# Side-chain substitutions in a minibinder against a DUF6795 domain-containing protein

The site on this gammaproteobacterial DUF6795 domain-containing protein poses a mixed chemical problem. Its strands and loops set nonpolar side chains among glutamines, serines and charged groups, so a binder must cover greasy surface while accommodating polar neighbours. The binder here is a helical protein of 74 residues. All structures and outcomes are computed rather than measured, and may be mistaken.

Target: MSIFSGTKSCVFSGVKAQLFYNGKPVANAKVIRQWEWHKENSDETITDENGYFMLPEVYESSASRLFPSEFVVGQQLSVSVNDEEIIFWSNSKRDPDVNAEFGGAAFTVKCELTEEERLVEDYGSLMVTKCHLEK

Starting binder: QKFSRLYQSNYKKVVRLLIEEFYENPNGDEEDLVRKLENAKRGLAAALGLSVEEVSDYFDRLVAEQIREYLARQ

Modelled complex:
């Protein structure tokens, strides 16, 4: 079998989402994505007038795939609303495959920021979220 | 290890939610709670690249804090 030295791992899947606050779209709000695999990283985007945002999938390579160590990436999504940061999704990604956060389903969600956080264990990690997967 | 605040925040929420689930279930199973907490501790250790022993003091204090905070809200 081949050995994939320098093989890239998906450290954060591509995200498509719509954000709501009390049922109203959250327009023109800064969304911050953070992840940690070896070192801290972040990127950002802005919701459109209907509360939608998109962030691309992120790949990183690591020599640690050549030496047995666990793939674990801390992940977080937050949004700035009225100068307050609201964390609406967090996870520890333990599978390097794209879309593994939701068990292979595309990371396409709707999130109501006034919802209480829920613990979701269905996908092999401990996800804390205000989001619901779109079909 | 340097980015421990992201993982600490995530696992604080995990522990809080596990504790709430236990206390709010009239048939709460202490053995199930302990098993889930130990699984979360192993997850934290893995995320930080540390042994379970190295994270135990922090994690056990986190659990105690979340129990205290829950009971204070009663």
């Amino acid at each position: 079998m081949s050995i994939f030295s320098g093989t890239k791992s998906c450290v954060f899947s591509g995200v498509k989402a719509q954000l709501f606050y009390n049922g109203k779209p959250v327009a023109n709000a800064k969304v911050i994505r953070q992840w940690e695999w070896h070192k801290e990283n972040s990127d950002e985007t802005i919701t459109d007038e209907n509360g939608y945002f998109m962030l691309p999938e992120v790949y990183e390579s690591s020599a640690s795939r050549l030496f047995p160590s666990e793939f674990v990436v801390g992940q977080q999504l937050s949004v700035s609303v009225n100068d307050e940061e609201i964390i609406f999704w967090s996870n520890s990604k333990r599978d390097p495959d794209v879309n593994a956060e939701f068990g292979g389903a595309a990371f396409t969600v709707k999130c109501e920021l006034t919802e209480e956080e829920r613990l979701v264990e269905d996908y092999g990690s401990l996800m804390v979220t205000k989001c619901h997967l779109e079909k | 290890q340097k980015f421990s605040r992201l993982y600490q925040s995530n696992y604080k929420k995990v522990v809080r939610l596990l504790i709430e689930e236990f206390y709010e279930n009239p048939n709460g199973d202490e053995e199930d709670l302990v098993r889930k907490l130990e699984n979360a501790k192993r997850g934290l250790a893995a995320a930080l690249g540390l042994s379970v022993e190295e994270v135990s003091d922090y994690f056990d204090r986190l659990v105690a804090e979340q129990i205290r905070e829950y009971l204070a809200r009663q």

Each round changes one binder residue in the parent, the best design up to that point.

## Round 1: Phe3

Tyrosine in place of Phe3 leaves predicted binding unchanged. Neither ring makes lasting contact with the target from this loop position, so the added hydroxyl has no evident partner. The parent stays.

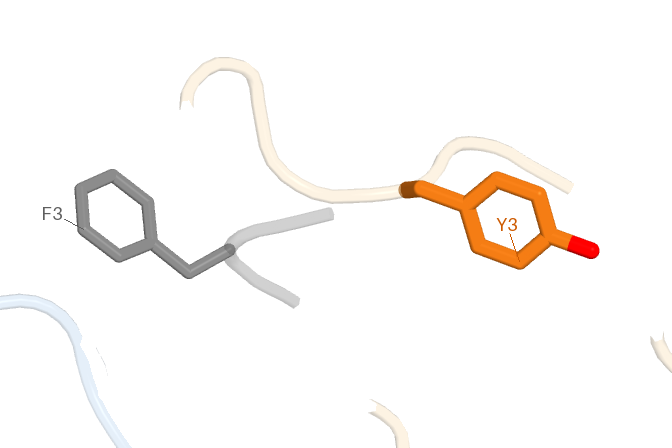
Tyrosine in place of Phe3, with the old binder laid onto the new pose and no target residue near enough to draw; close-ups show old side chains in gray, new ones in orange and target residues in blue. The close-ups each come from a single predicted structure, whose polar contacts are dashed; the text goes by what most predictions agree on, which may be fewer bonds.

## Round 2: Gln1

Asparagine in place of Gln1 is predicted to be harmless. Neither amide engages the target steadily. Binder Ala46 picks up a contact with target Glu70, without evident benefit, and the parent is kept.

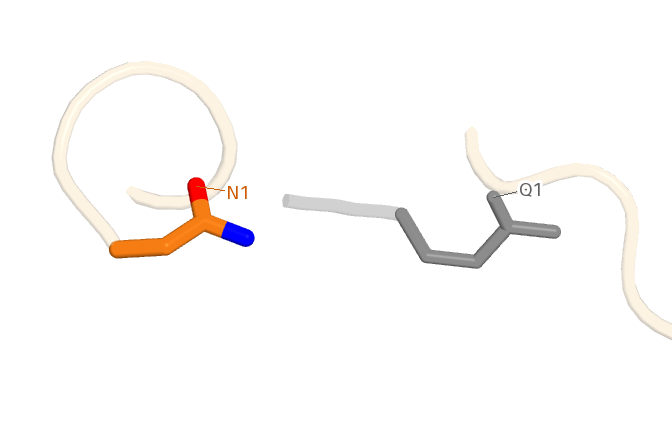
Asparagine in place of Gln1, with the old binder laid onto the new pose and no target residue within drawing range.

## Round 3: Leu6

Aspartate in place of Leu6 comes out far behind in the prediction and is discarded. The leucine, in helix 1, rests against target Trp35, Gly74 and Gln76, whereas the variant cannot be placed reliably on the target. A carboxylate is costly to remove from water and probably cannot replace that nonpolar packing.

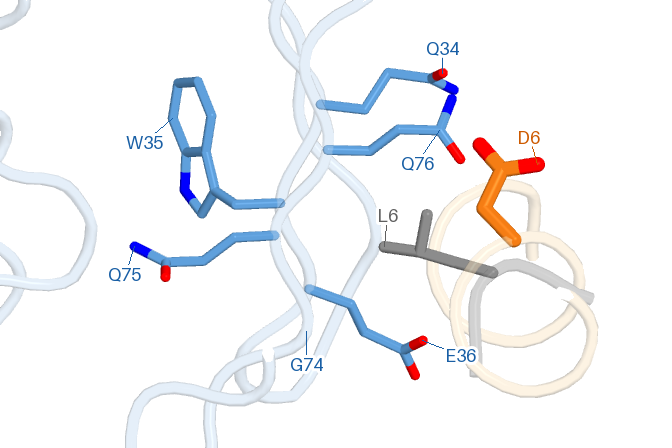
Aspartate in place of Leu6, laid onto the earlier design's pose, with target Gln34, Trp35, Glu36, Gly74, Gln75 and Gln76.

## Round 4: Leu6

With serine in place of Leu6, predicted binding is reduced. Serine only grazes target Gln76 and loses Trp35 and Gly74, although binder Asn10 gains a hydrogen bond to target Ser90. Since an uncharged residue also falls short, the leucine's nonpolar bulk appears to matter, and it is retained.

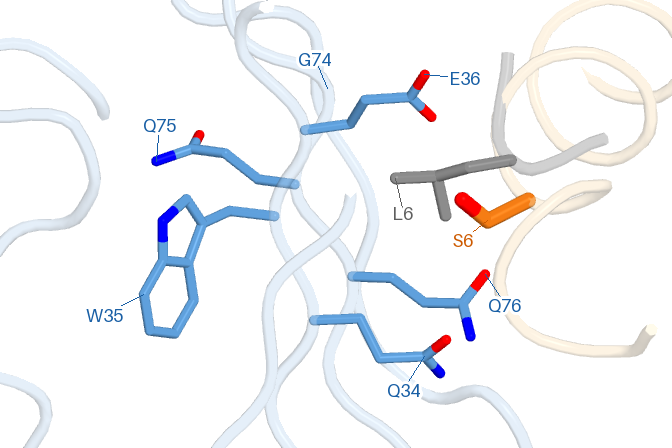
Serine in place of Leu6, with target Gln34, Trp35, Glu36, Gly74, Gln75 and Gln76.

## Round 5: Ala47

Arginine in place of Ala47 is expected to hurt badly. The alanine, in helix 2, just brushes target Val72; with arginine, no dependable binding arrangement emerges. A long cationic side chain may lack room here, or be repelled by nearby target Arg94. Alanine stays.

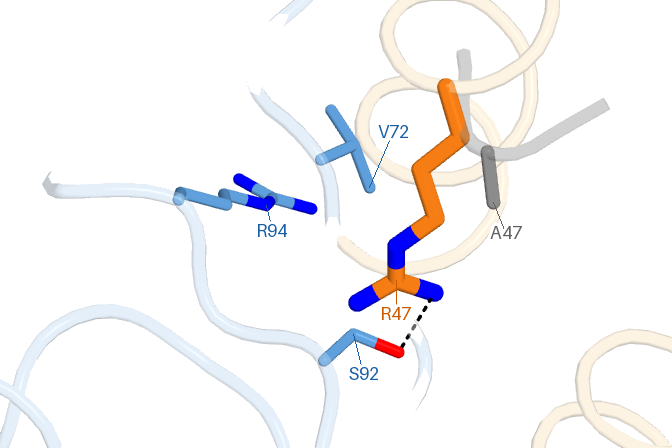
Arginine in place of Ala47, with target Val72, Ser92 and Arg94.

## Round 6: Tyr58

Tryptophan in place of Tyr58 comes out ahead in the prediction and enters the parent. Neither residue makes steady target contact from helix 3, so the contacts do not explain the gain. An effect on the binder's own fold is possible.

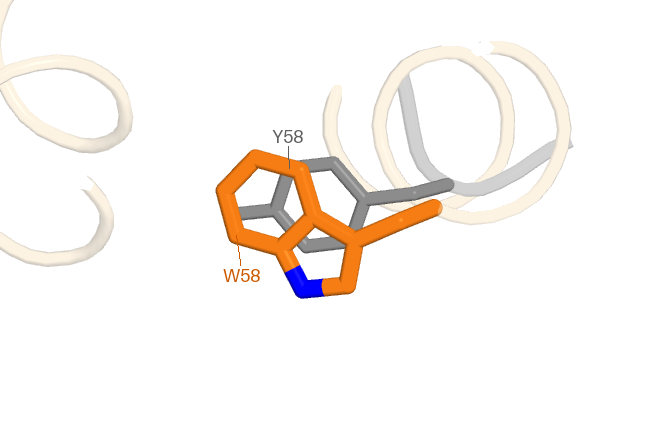
Tryptophan in place of Tyr58, with no target residue near enough to draw.

## Round 7: Tyr7

Predicted binding is improved by tryptophan in place of Tyr7, which is carried forward. The tyrosine, in helix 1, lies against target Glu36 and Gly74 and hydrogen-bonds to their backbone. Tryptophan gives up those bonds but spreads across target Val72, Val73, Gly74 and Ser92. Binder Ser9 and Tyr11 also gain hydrogen bonds to target Gln76 and Arg94, respectively. The broad indole plausibly suits a strand surface left open by glycine's lack of a side chain.

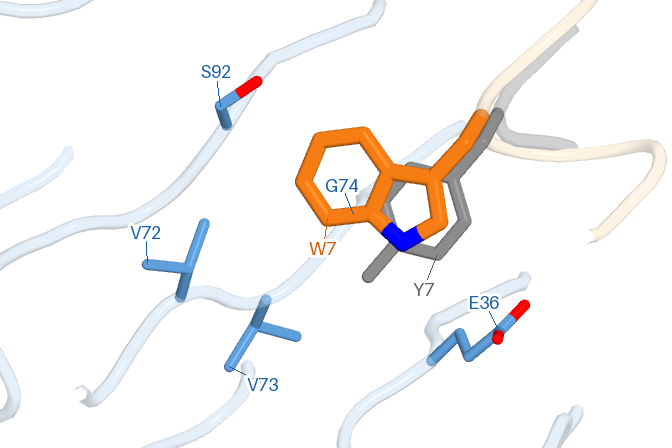
Tryptophan in place of Tyr7, with target Glu36, Val72, Val73, Gly74 and Ser92.

## Round 8: Leu17

Phenylalanine in place of Leu17 is predicted to be very harmful and is dropped. Both residues reach from helix 1 to target Glu117, Leu119 and Val128, but the surroundings shift. Binder Leu18 loses target Leu119, the backbone of binder Gly43 loses its hydrogen bond to target Arg94, and binder Glu21 approaches the like-charged target Glu121. The larger, rigid ring may prevent the helix from seating closely.

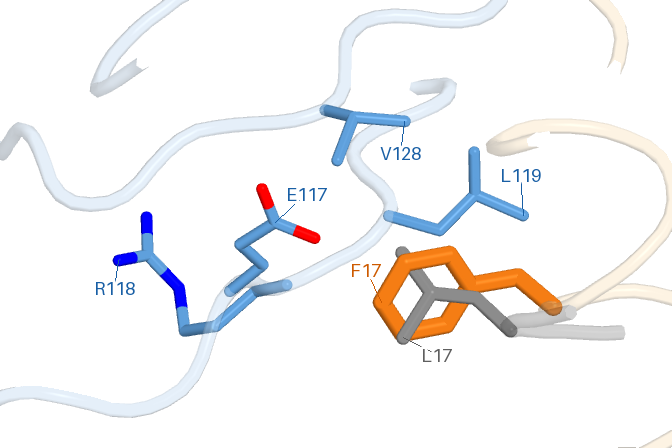
Phenylalanine in place of Leu17, with target Glu117, Arg118, Leu119 and Val128.

## Round 9: Gly43

Glutamate in place of Gly43 comes out level in the prediction. This helix 2 position trades a backbone hydrogen bond to target Arg94 for packing against it, with no salt bridge despite the opposite charges. Binder Asn10 also loses its bond to the backbone of target Asn91. Gains and losses may cancel, and the parent stands.

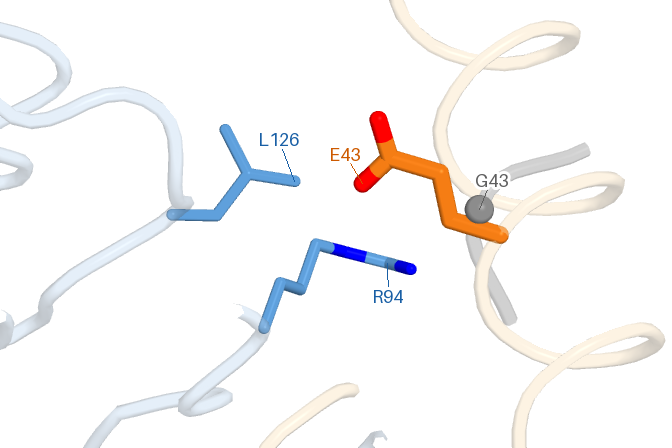
Glutamate in place of Gly43, with target Arg94 and Leu126.

## Round 10: Ser4

Aspartate in place of Ser4 sharply reduces predicted binding and is rejected. The loop serine hydrogen-bonds to target Glu36, which aspartate scarcely reaches. Binder Ser9 and Asn10 lose their bonds to target Gln76, and Asn10 also loses the backbone of target Gln75. Exchanging a hydrogen-bond donor for a negative charge near target Glu36 and Glu40 probably dislodges this end of the binder.

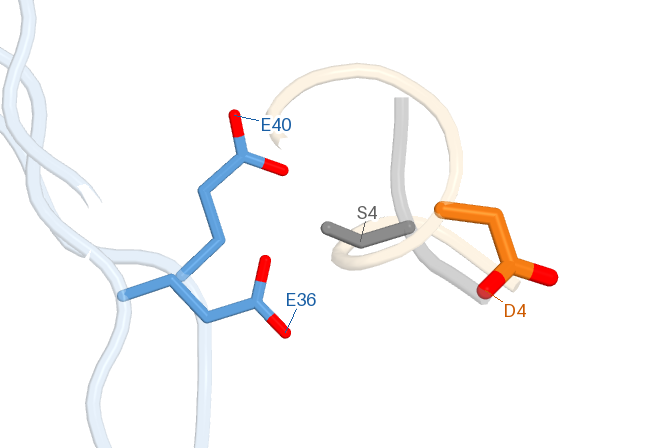
Aspartate in place of Ser4, with target Glu36 and Glu40.

## Round 11: Leu17

Isoleucine in place of Leu17 is expected neither to help nor to hurt. It preserves contact with target Glu117, Leu119 and Val128, while binder Tyr11 gains target Leu126. Together with the phenylalanine result, this suggests room for an aliphatic residue of leucine's size. The parent keeps leucine.

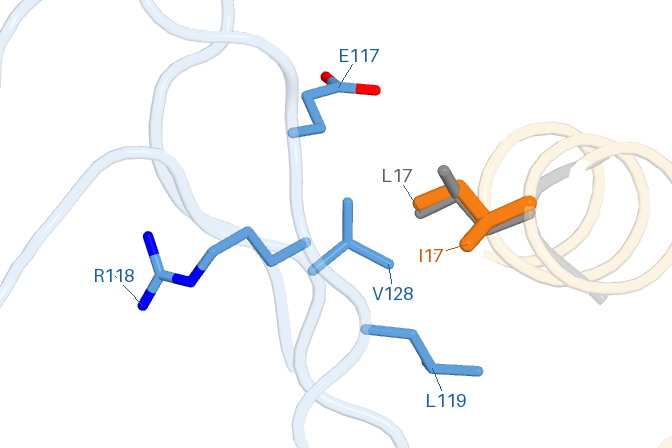
Isoleucine in place of Leu17, with target Glu117, Arg118, Leu119 and Val128.

## Round 12: Leu6

Tyrosine in place of Leu6 falls far behind in the prediction and is not adopted. It retains target Gln76 and hydrogen-bonds to the backbone of target Gln75, but loses the leucine's packing against Trp35, Glu36 and Gly74. Binder Ser9 and Asn10 lose their bonds to those glutamines, and new polar contacts elsewhere do not compensate. Given the aspartate and serine results, this position seems to need leucine's shape as well as its nonpolar character.

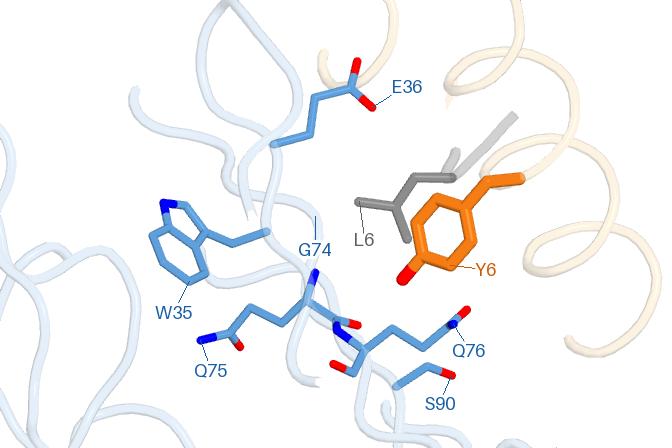
Tyrosine in place of Leu6, with target Trp35, Glu36, Gly74, Gln75, Gln76 and Ser90.

## Round 13: Lys13

Glutamate in place of Lys13 is predicted to be harmful. From helix 1, the lysine forms a salt bridge with target Glu117 and lays its chain against target Ile87 and Val128. Glutamate keeps the Val128 contact but loses Ile87 and brings a like charge to Glu117. Repulsion and reduced packing probably both contribute, and lysine stays.

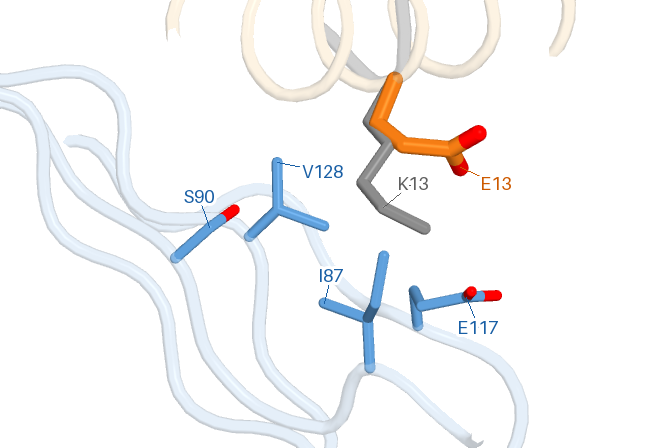
Glutamate in place of Lys13, with target Ile87, Ser90, Glu117 and Val128.

## Round 14: Gly43

Isoleucine in place of Gly43 is expected to help and joins the parent. Like glutamate, it exchanges the backbone hydrogen bond for packing against target Arg94, but it also reaches target Leu126. That nonpolar contact may explain the difference. Elsewhere, binder Lys36 forms a salt bridge with target Glu121 and binder Ala46 meets target Glu70. The gain comes despite binder Glu21 nearing target Glu121, and binder Leu6 and Asn10 shedding some contacts.

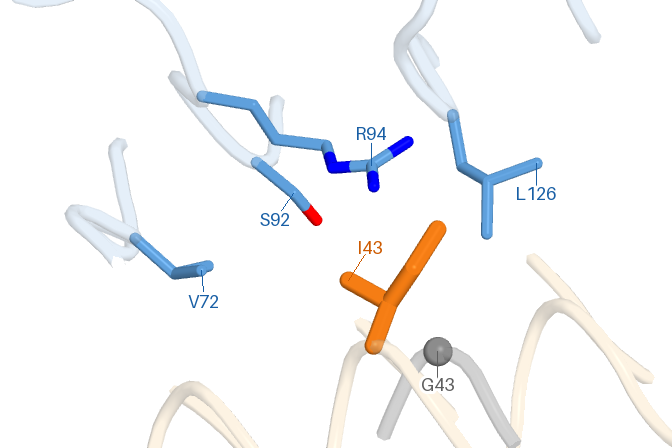
Isoleucine in place of Gly43, with target Val72, Ser92, Arg94 and Leu126.

## Round 15: Leu18

With alanine in place of Leu18, predicted binding is unchanged. This helix 1 position largely loses its contact with target Leu119, but binder Val14 takes up that surface and binder Arg35 forms a salt bridge with target Glu121. Neighbours seem able to compensate, and the parent is kept.

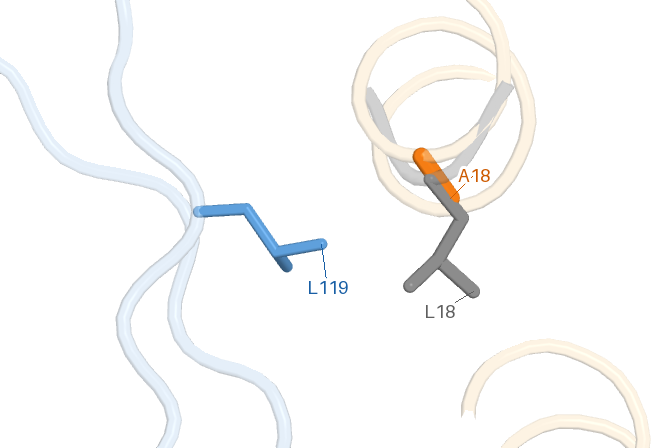
Alanine in place of Leu18, with target Leu119.

## Round 16: Leu18

Tyrosine in place of Leu18 is predicted to be harmless. It keeps target Leu119, and both contacts and hydrogen-bonds to target Glu121. That glutamate loses its salt bridge with binder Lys36, along with its unfavourable proximity to binder Glu21. These changes may offset one another, and leucine remains.

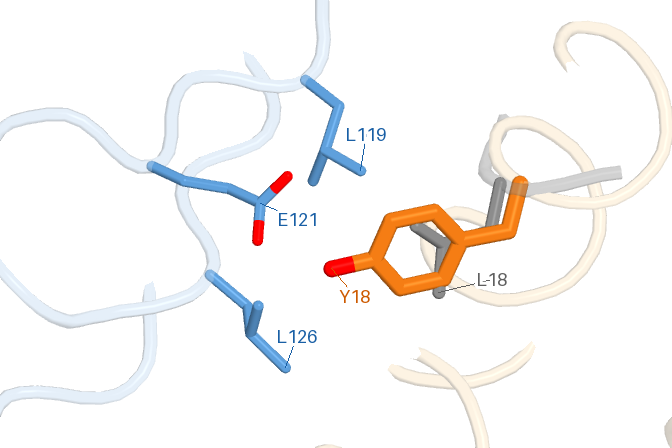
Tyrosine in place of Leu18, with target Leu119, Glu121 and Leu126.

## The final design and what the target wants

The best design carries tryptophan in place of Tyr7 and Tyr58, and isoleucine in place of Gly43. It comes out far ahead of the start in the prediction, with a confidently modelled interface.

Final binder: QKFSRLWQSNYKKVVRLLIEEFYENPNGDEEDLVRKLENAKRILAAALGLSVEEVSDWFDRLVAEQIREYLARQ

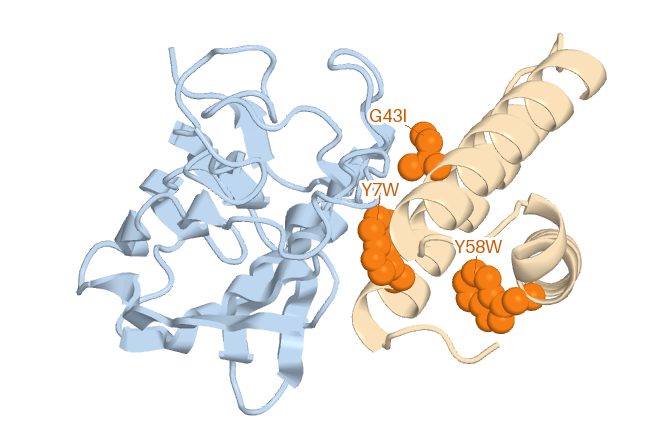
The final complex, with the target in pale blue, the binder in pale orange and side chains that differ from the start as orange spheres.

The predictions favor an interface carried mainly by helix 1, with nonpolar side chains matched to the available space. Binder position 6 prefers leucine against target Trp35 and Gly74, and position 7 a broad tryptophan over target Val72 to Gly74. Position 17 takes leucine or isoleucine against target Leu119 and Val128. On helix 2, isoleucine at 43 covers target Arg94 and Leu126, while alanine at 47 sits beside target Val72. Tryptophan at binder position 58 is favored for reasons the contacts do not reveal.

Among polar residues, the predictions favor a hydrogen-bond donor at binder position 4 for target Glu36 and a positive charge at 13 for target Glu117. Binder Arg16 also pairs with Glu117, and binder Asn10 bonds to target Gln75 and Gln76, though neither is tested by substitution. Binder positions 1, 3 and 18 tolerate the changes tried. The predictions argue against acidic residues at binder positions 4, 6 and 13, serine or tyrosine at 6, phenylalanine at 17 and arginine at 47.